The target was a nuclear transport factor 2 family protein from Actinomycetes.

Target sequence: MKPTNDDTIDIARVLALWGHIMDDHELGRLGEVLTEDAVWDGSAFGFDPVVGLDAITSVLSADGHARAHHTTNIVVSEGPDDEVRVRSKGLGIVDGGTVISVVYADEVRRTEDGWRISRRAIHLT

Starting nanobody sequence: EVQLLESGGGEVQPGGSLRLSCAASGFTFSKSAMSWYRQAPGKQREWVSYIFPGGVTFYAESVKGRFTISRDNAKNTLYLQMSSLRAEDTAVYYCAKAQLGLLGIGRPDKVDVWGQGTLVTVKP

Predicted starting complex, target first:
């Protein structure tokens, strides 16, 4: 699917909302940024993919996340089928002020309630 | 401070079973992602298994179907049930408290605190 400019703006809003949900510890709102069948792919770190909103929420409920989550360097491009591809940087500020950077390789899907991440793969910068 | 104390290691015959325990203190165990690592003689330390507070577990391919990670949050204790043990499972096994950082599911290459280790020897 080829995104419009309006789609790009709306998708960027979803990626920003991800950071607020994590920082505000509002994990019950993850359905506003993820599809029910979303895949959280940490295979670059040796994990099997986590499948489904409930399982992803359970994993994300653990302590020790960054104190602040920022999404930057957002590039939205054409994806397969009904999906759009998004490449971005995740920046986390951790205890002591250290900044951690990762790459998010996302697939996003339009739902009746807006855009949602259907797959997020996480890589080291 | 944060402490992790492993126990339950020993010698076992091939095909045998052992259960490792890790007593944890100095942090909120029930909210922490916990893991097991192992180091065979002359080799680098390698990840074995991971467990998250909600019960989601991950296993290295080499131990899938043979090892079961579990936790008892009331006792602040992490377990590793090992079965169908093989000679290549001989290693010092370490309990570890994970550091999650930015990743959302943690970084398996990032460990906040290590235990002292417990030796498992599978006889030839």
């Amino acid at each position: 699917m080829k995104p419009t400019n309006d789609d790009t703006i709306d998708i960027a809003r979803v990626l920003a909302l991800w950071g607020h949900i994590m920082d505000d510890h509002e994990l019950g709102r993850l359905g506003e940024v993820l599809t029910e069948d979303a895949v959280w792919d940490g295979s670059a770190f040796g994990f099997d993919p986590v499948v489904g909103l409930d399982a992803i929420t359970s994993v994300l409920s653990a302590d020790g996340h960054a104190r602040a989550h920022h999404t930057t360097n957002i590039v939205v491009s054409e994806g397969p089928d009904d999906e759009v591809r998004v490449r971005s940087k995740g920046l986390g500020i951790v205890d002591g002020g250290t900044v951690i950077s990762v790459v998010y390789a996302d697939e996003v899907r339009r739902t009746e309630d807006g855009w949602r991440i259907s797959r997020r793969a996480i890589h080291l910068t | 401070e944060v402490q992790l104390l492993e126990s339950g290691g020993g010698e076992v015959q091939p095909g045998g079973s052992l259960r490792l325990s890790c007593a944890a203190s100095g942090f909120t165990f029930s909210k922490s992602a916990m893991s097991w690592y192992r180091q065979a003689p002359g080799k680098q330390r390698e990840w074995v298994s991971y467990i998250f507070p909600g019960g989601v577990t991950f296993y290295a391919e080499s131990v899938k179907g043979r090892f079961t990670i579990s936790r008892d949050n009331a006792k602040n204790t992490l377990y590793l049930q090992m079965s169908s043990l093989r000679a290549e499972d001989t290693a010092v096994y370490y309990c570890a408290k994970a550091q999650l950082g930015l990743l959302g599911i943690g970084r398996p290459d990032k460990v906040d605190v290590w235990g002292q280790g417990t030796l498992v020897t599978v006889k030839p």

All structures and binding outcomes described here were computed rather than measured.

## Variant 1

The binder first received p.Gly54Ser + p.Gly106Tyr, replacing glycines in CDR2 and CDR3 that grazed target Ser58 and Phe47, respectively. The pair left the predicted hold looser than that of the starting design, which was kept. No reliable complex emerged, so contacts could not explain the loss.

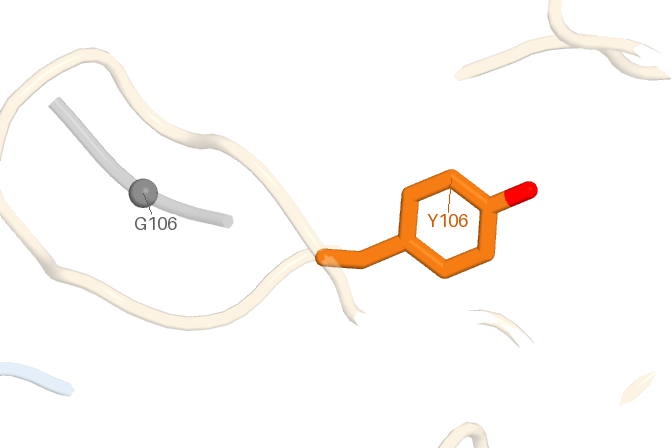
The p.Gly106Tyr mutation overlaid on the earlier pose, old residue gray and new orange, with no target residue (blue elsewhere) close enough to draw. Dashes in these pictures mark polar contacts in a single prediction; the text counts only contacts that most of the models share.

## Variant 2

In p.Lys31Leu + p.Phe52Arg, the original CDR1 lysine shared a backbone hydrogen bond with target Asp63, and the CDR2 phenylalanine rested against target Val59. The predicted complex was far looser than with the starting design, and its geometry was uncertain. A charge beside the nonpolar valine may have been costly, but neither mutation was tested alone.

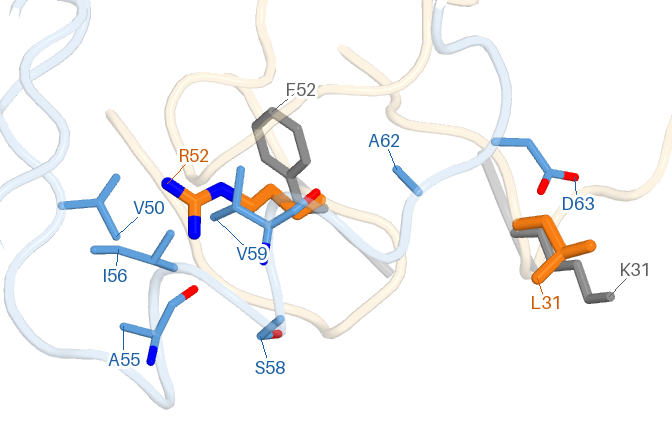
The p.Lys31Leu + p.Phe52Arg pair overlaid on the earlier pose, near target Val59, Ala62 and Asp63.

## Variant 3

The pair p.Phe58Gln + p.Ile105Val altered a CDR2 phenylalanine lying against target Phe47, Asp48 and Val50, and a CDR3 isoleucine touching target Trp40, Phe47 and Val59. This form was predicted to perform far better than the starting design, and both mutations were carried forward.

Binder Gln58 still met target Phe47 and Asp48 and added a hydrogen bond to the Asp48 backbone, while binder Val105 retained only target Phe47. The amide plausibly suited this partly polar loop better than a ring, although the valine may also have contributed.

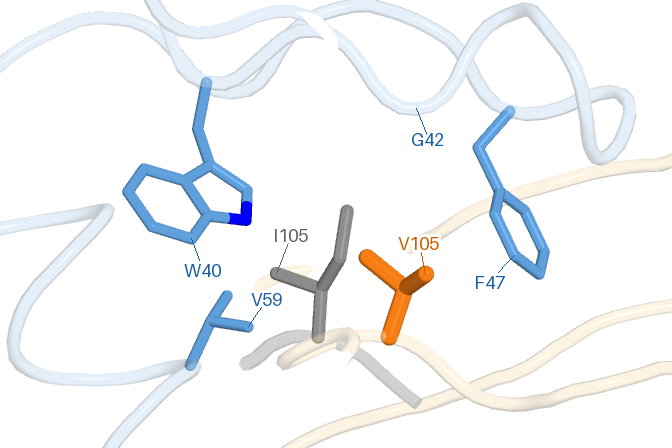
The p.Ile105Val mutation with target Trp40, Gly42, Phe47 and Val59.

## Variant 4

Next came p.Pro53Tyr + p.Gly106Trp. The CDR2 proline had touched target Ala62 and hydrogen-bonded through its backbone to target Ser58; the glycine had brushed target Phe47. The mutations left the modelled hold far looser than in the best design so far. The binder could not be placed reliably, perhaps because the large rings lacked room.

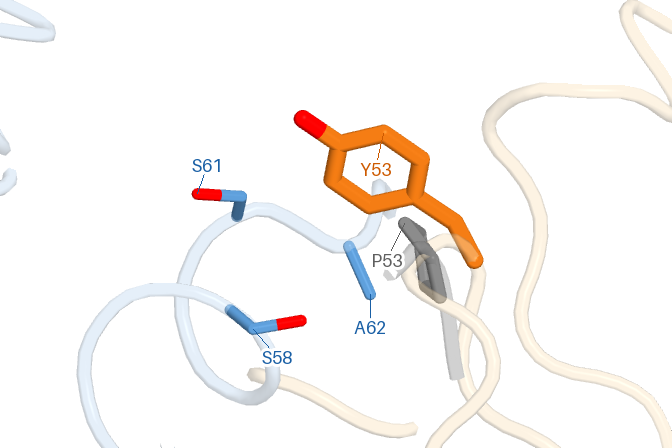
The p.Pro53Tyr mutation with target Ser58, Ser61 and Ala62.

## Variant 5

In p.Ser32Asn + p.Gly101Leu, the CDR1 serine had hydrogen-bonded to target Asp63, and the CDR3 glycine, backbone to backbone, to target Ala66. The predicted complex was much looser than with the best design so far. Both bonds disappeared, although the leucine met target Ile100 and bonded through its backbone to target His65. Either the lost serine bond or the leucine's bulk could have been responsible.

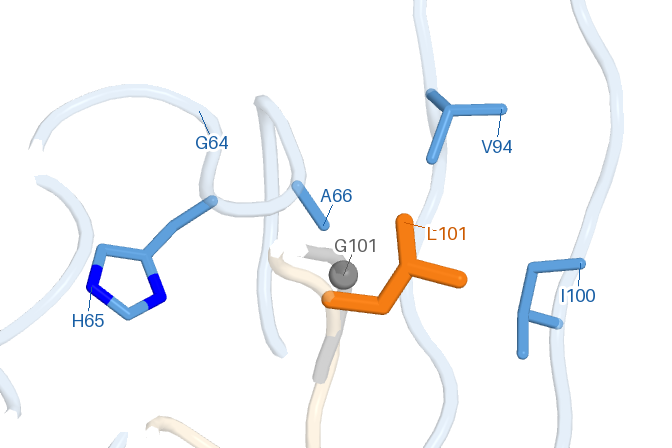
The p.Gly101Leu mutation with target His65, Ala66 and Ile100.

## Variant 6

Both mutations of p.Leu103Gly + p.Lys110Tyr lay in CDR3. The leucine had touched target Phe45 and made a backbone hydrogen bond to target Trp40, whereas the lysine had no stable partner. This form was predicted to outperform the best design so far and replaced it.

The glycine preserved the bond, the tyrosine reached target Ile100, and binder Arg107 settled against target Phe45, though binder Ser32 lost its bond to target Asp63. The new nonpolar packing may explain the gain, which could not be assigned to either mutation.

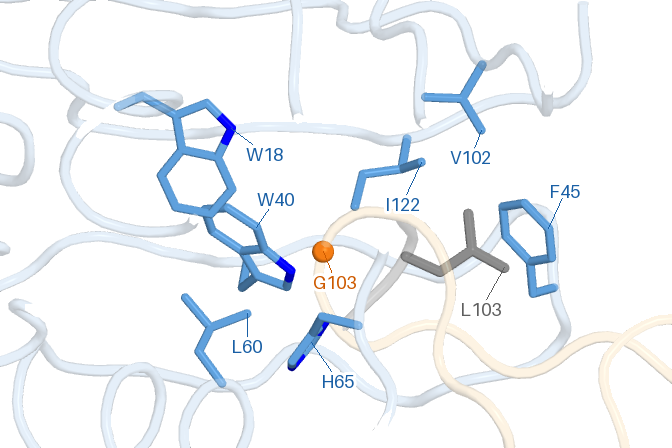
The p.Leu103Gly mutation with target Trp40, Phe45 and Val102.

## Variant 7

The single mutation p.Gln58Asn shortened the side chain that touched target Phe47 and Asp48 and bonded to the latter's backbone. It left the predicted hold far looser than in the best design so far. Asparagine only skimmed target Asp48, and binder Trp47 lost contact with target Phe47. The amide apparently needed glutamine's extra methylene to sit well.

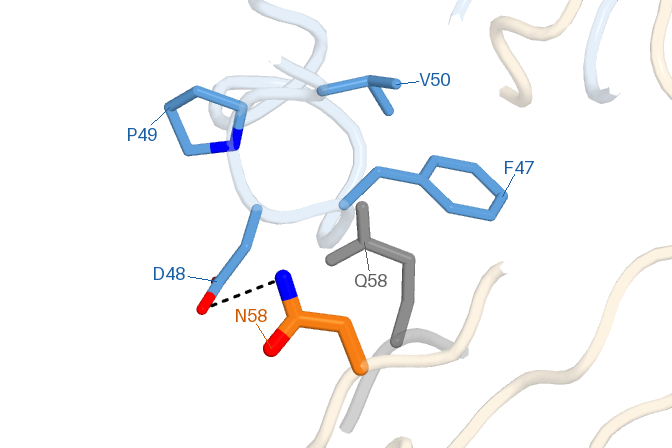
The p.Gln58Asn mutation with target Phe47, Asp48 and Val50.

## Variant 8

In p.Gly106Ile + p.Tyr110Val, the glycine had lightly touched target Phe45 and Phe47, and the tyrosine had rested on target Ile100. The complex was predicted to be about as tight as with the best design so far, which was retained. Isoleucine gained packing against target Phe47, perhaps offsetting the lost tyrosine contact and the departure of binder Arg107 from target Phe45.

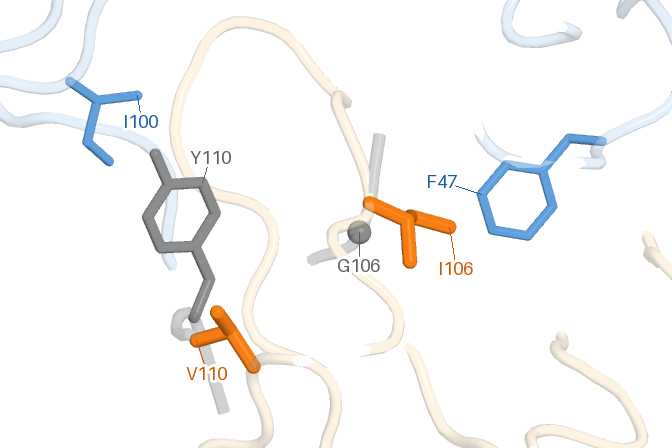
The p.Gly106Ile + p.Tyr110Val pair with target Phe47 and Ile100.

## Variant 9

The pair p.Gln58Met + p.Gly101Thr replaced residues bonded to the target backbone at Asp48 and Ala66, respectively. This form was predicted to perform far worse than the best design so far. Methionine kept only target Phe47. Threonine touched target Ala62 and hydrogen-bonded to target His65, while binder Leu102 lost target Ile100. Removing the amide and crowding CDR3 may both have mattered.

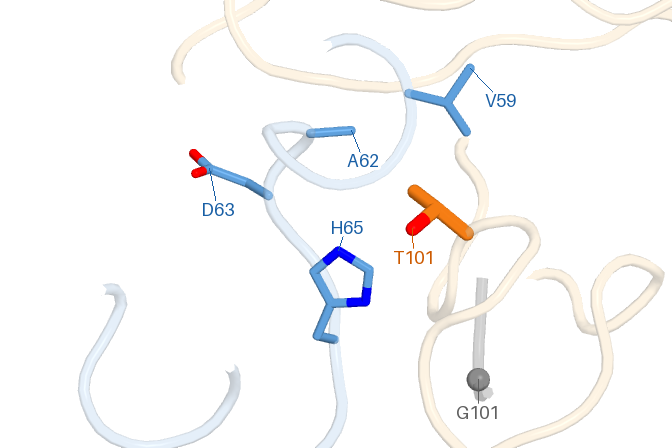
The p.Gly101Thr mutation with target Ala62 and His65, the earlier binder overlaid on the new pose.

## Variant 10

With p.Gln58Leu, a branched hydrocarbon replaced the glutamine beside target Phe47 and Asp48. It left the computed hold much looser than in the best design so far. Leucine still met target Phe47 but lost Asp48, suggesting that nonpolar packing could not substitute for the polar contact.

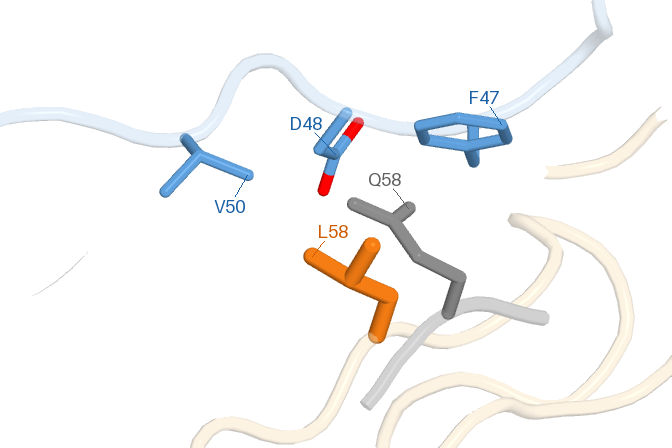
The p.Gln58Leu mutation with target Phe47, Asp48 and Val50.

## Variant 11

The pair p.Gln58Asn + p.Gln99Glu changed the glutamine bonded to target Asp48 and another, in CDR3, that grazed target Gly64 and Val94. The predicted complex was far looser than with the best design so far. Here asparagine kept the backbone bond and touched target Phe47, but no longer packed against Asp48; glutamate only skimmed target Gly64. The bond alone may have been insufficient, although the added charge could also have hurt.

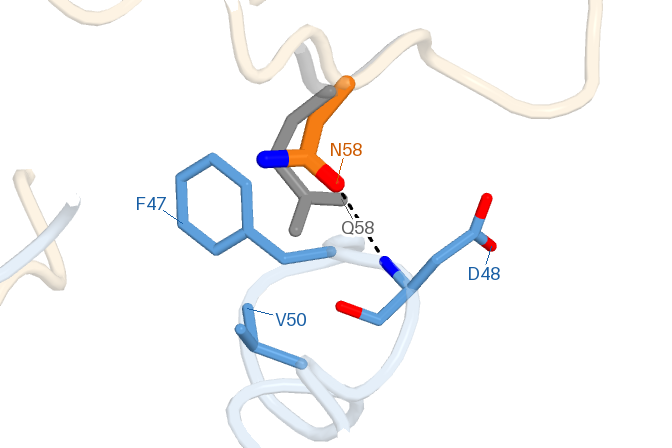
The p.Gln58Asn mutation beside target Phe47, Asp48 and Val50.

## Variant 12

In p.Phe52Met + p.Gln58Tyr, the phenylalanine had covered target Val59, and the glutamine target Phe47 and Asp48. This form was expected to perform much worse than the best design so far. No dependable structure was obtained, so contacts offered no explanation.

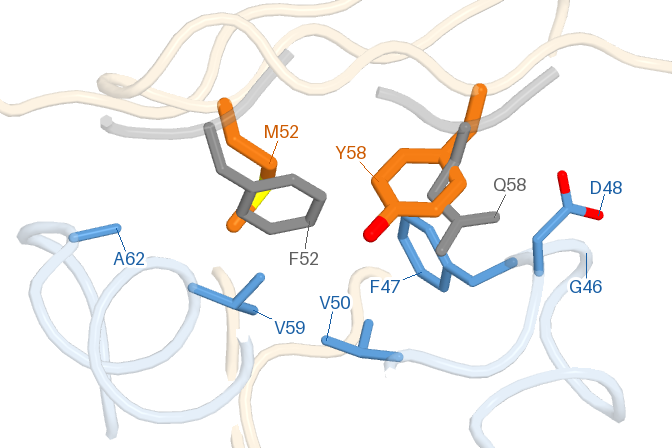
The p.Phe52Met + p.Gln58Tyr pair with target Phe47, Asp48 and Val59.

## Variant 13

The pair p.Gly54Gln + p.Gly101Val replaced one glycine that brushed target Ser58 and another bonded to target Ala66. It left the predicted hold far looser than in the best design so far. Glutamine hydrogen-bonded to target Ser58 and Ser61, whereas valine lost the backbone bond and scarcely reached target Ile100. A branched residue may have strained CDR3, though its effect was not isolated.

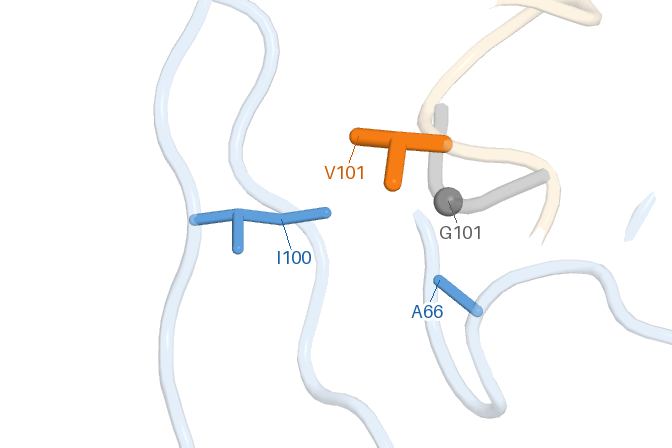
The p.Gly101Val mutation with target Ala66 and Ile100.

## Variant 14

In p.Gln58Trp + p.Gly103Asn, the original residues had hydrogen-bonded to target Asp48 and Trp40, respectively. The modelled complex was much looser than with the best design so far. Tryptophan covered target Phe47, Asp48 and Val50 without the bond, and binder Trp47 lost target Gly46. Asparagine kept its backbone bond, added a bond to target Tyr104 and touched target Ile122. These gains perhaps could not repay the loss of glutamine.

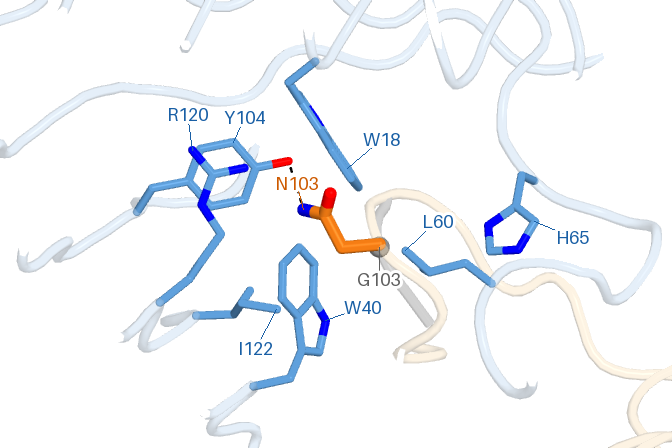
The p.Gly103Asn mutation with target Trp40, Tyr104 and Ile122.

## Variant 15

The pair p.Gln58Leu + p.Val105Leu replaced the glutamine at target Phe47 and Asp48 and a valine that now touched target Phe45, Phe47 and Ile122. This form was predicted to fare far worse than the best design so far. Binder Leu58 met only target Val50, and binder Leu105 met target Trp40 and Phe47. Since p.Gln58Leu alone had caused a large predicted loss, the second mutation could not be judged.

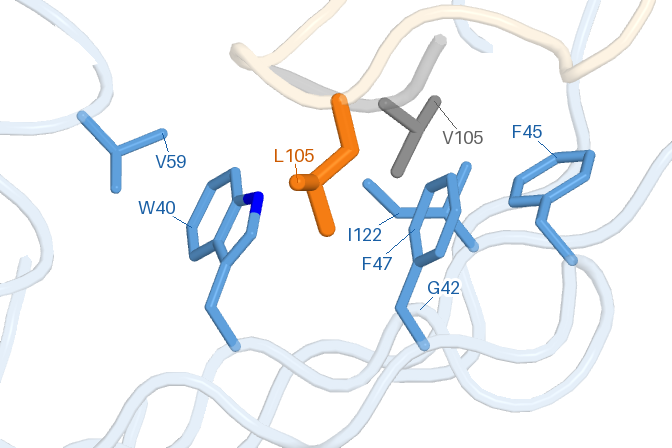
The p.Val105Leu mutation with target Trp40, Phe45, Phe47 and Ile122.

## Variant 16

The mutation p.Val56Trp enlarged a CDR2 residue resting on target Val59. It left the expected hold far looser than in the best design so far. The ring additionally reached target Val50 and Ala55, but binder framework residue Trp47 lost target Gly46 and Phe47. The added bulk probably pushed the framework away from that loop.

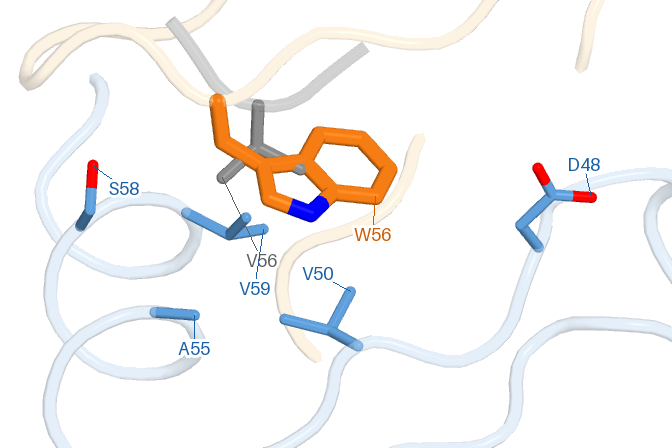
The p.Val56Trp mutation with target Val50, Ala55 and Val59.

## Variant 17

With p.Gly101Ser, a small polar residue replaced the glycine bonded to target Ala66. The predicted complex was tighter than with the best design so far, and the mutation was kept. Serine merely brushed target His65 and Ile100, the backbone bond disappeared, and binder Arg107 left target Phe45, so the contacts did not explain the gain.

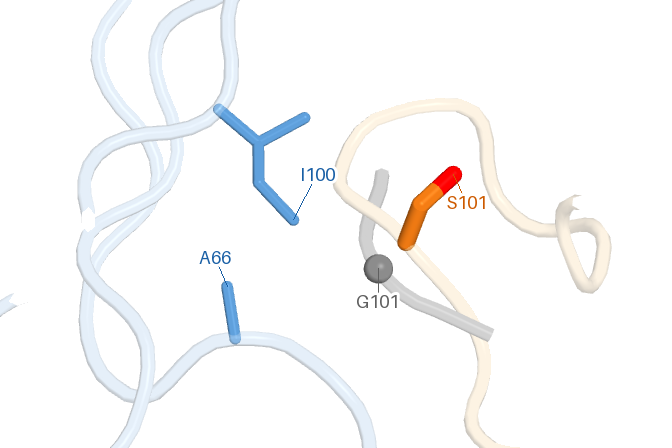
The p.Gly101Ser mutation with target Ala66 and Ile100.

## The final design and the target's preferences

The best design overall carried p.Phe58Gln + p.Gly101Ser + p.Leu103Gly + p.Ile105Val + p.Lys110Tyr. It was predicted to bind far better than the starting design, through a confidently modelled interface.

Final sequence: EVQLLESGGGEVQPGGSLRLSCAASGFTFSKSAMSWYRQAPGKQREWVSYIFPGGVTQYAESVKGRFTISRDNAKNTLYLQMSSLRAEDTAVYYCAKAQLSLGGVGRPDYVDVWGQGTLVTVKP

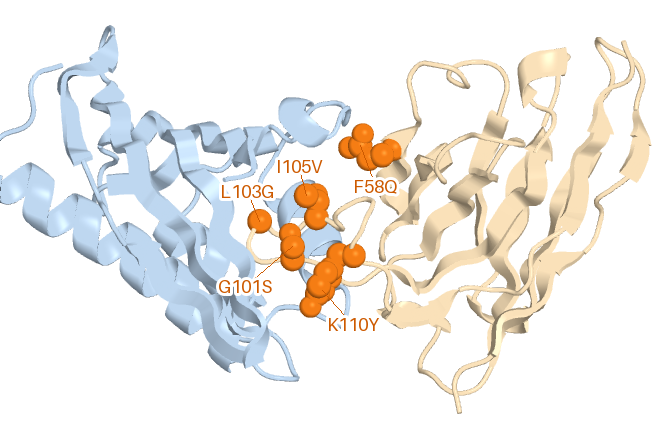
The final complex, with the target pale blue, the binder pale orange and the side chains that differ from the start as orange spheres.

The predictions favored a binder that enclosed target Phe47 with its own Trp47, Tyr50, Gln58 and Val105, and met target Asp48 with a hydrogen bond from Gln58 and a salt bridge from Lys64. Glutamine at binder position 58 was the clearest preference, as both a shorter amide and leucine were costly on their own. Nonpolar binder residues carried much of the remainder: Phe52 and Val56 on target Val59, Leu100 on target Ala62 and His65, Leu102 on the target strands around Gly90 to Gly92, and Tyr110 on target Ile100. The binder's backbone at Lys31 bonded to target Asp63, and at Pro53 and Gly54 to target Ser58.

Within CDR3, the predictions favored small residues: serine at 101 and, though each was introduced in a pair, glycine at 103 and valine at 105. They disfavored tryptophan at binder position 56 and, less certainly because other mutations accompanied them, branched residues at 101, aromatic rings at 106 and replacements at 52 to 54. Larger side chains often made new contacts without improving predicted binding, particularly when contacts around target Phe47 and Asp48 were lost.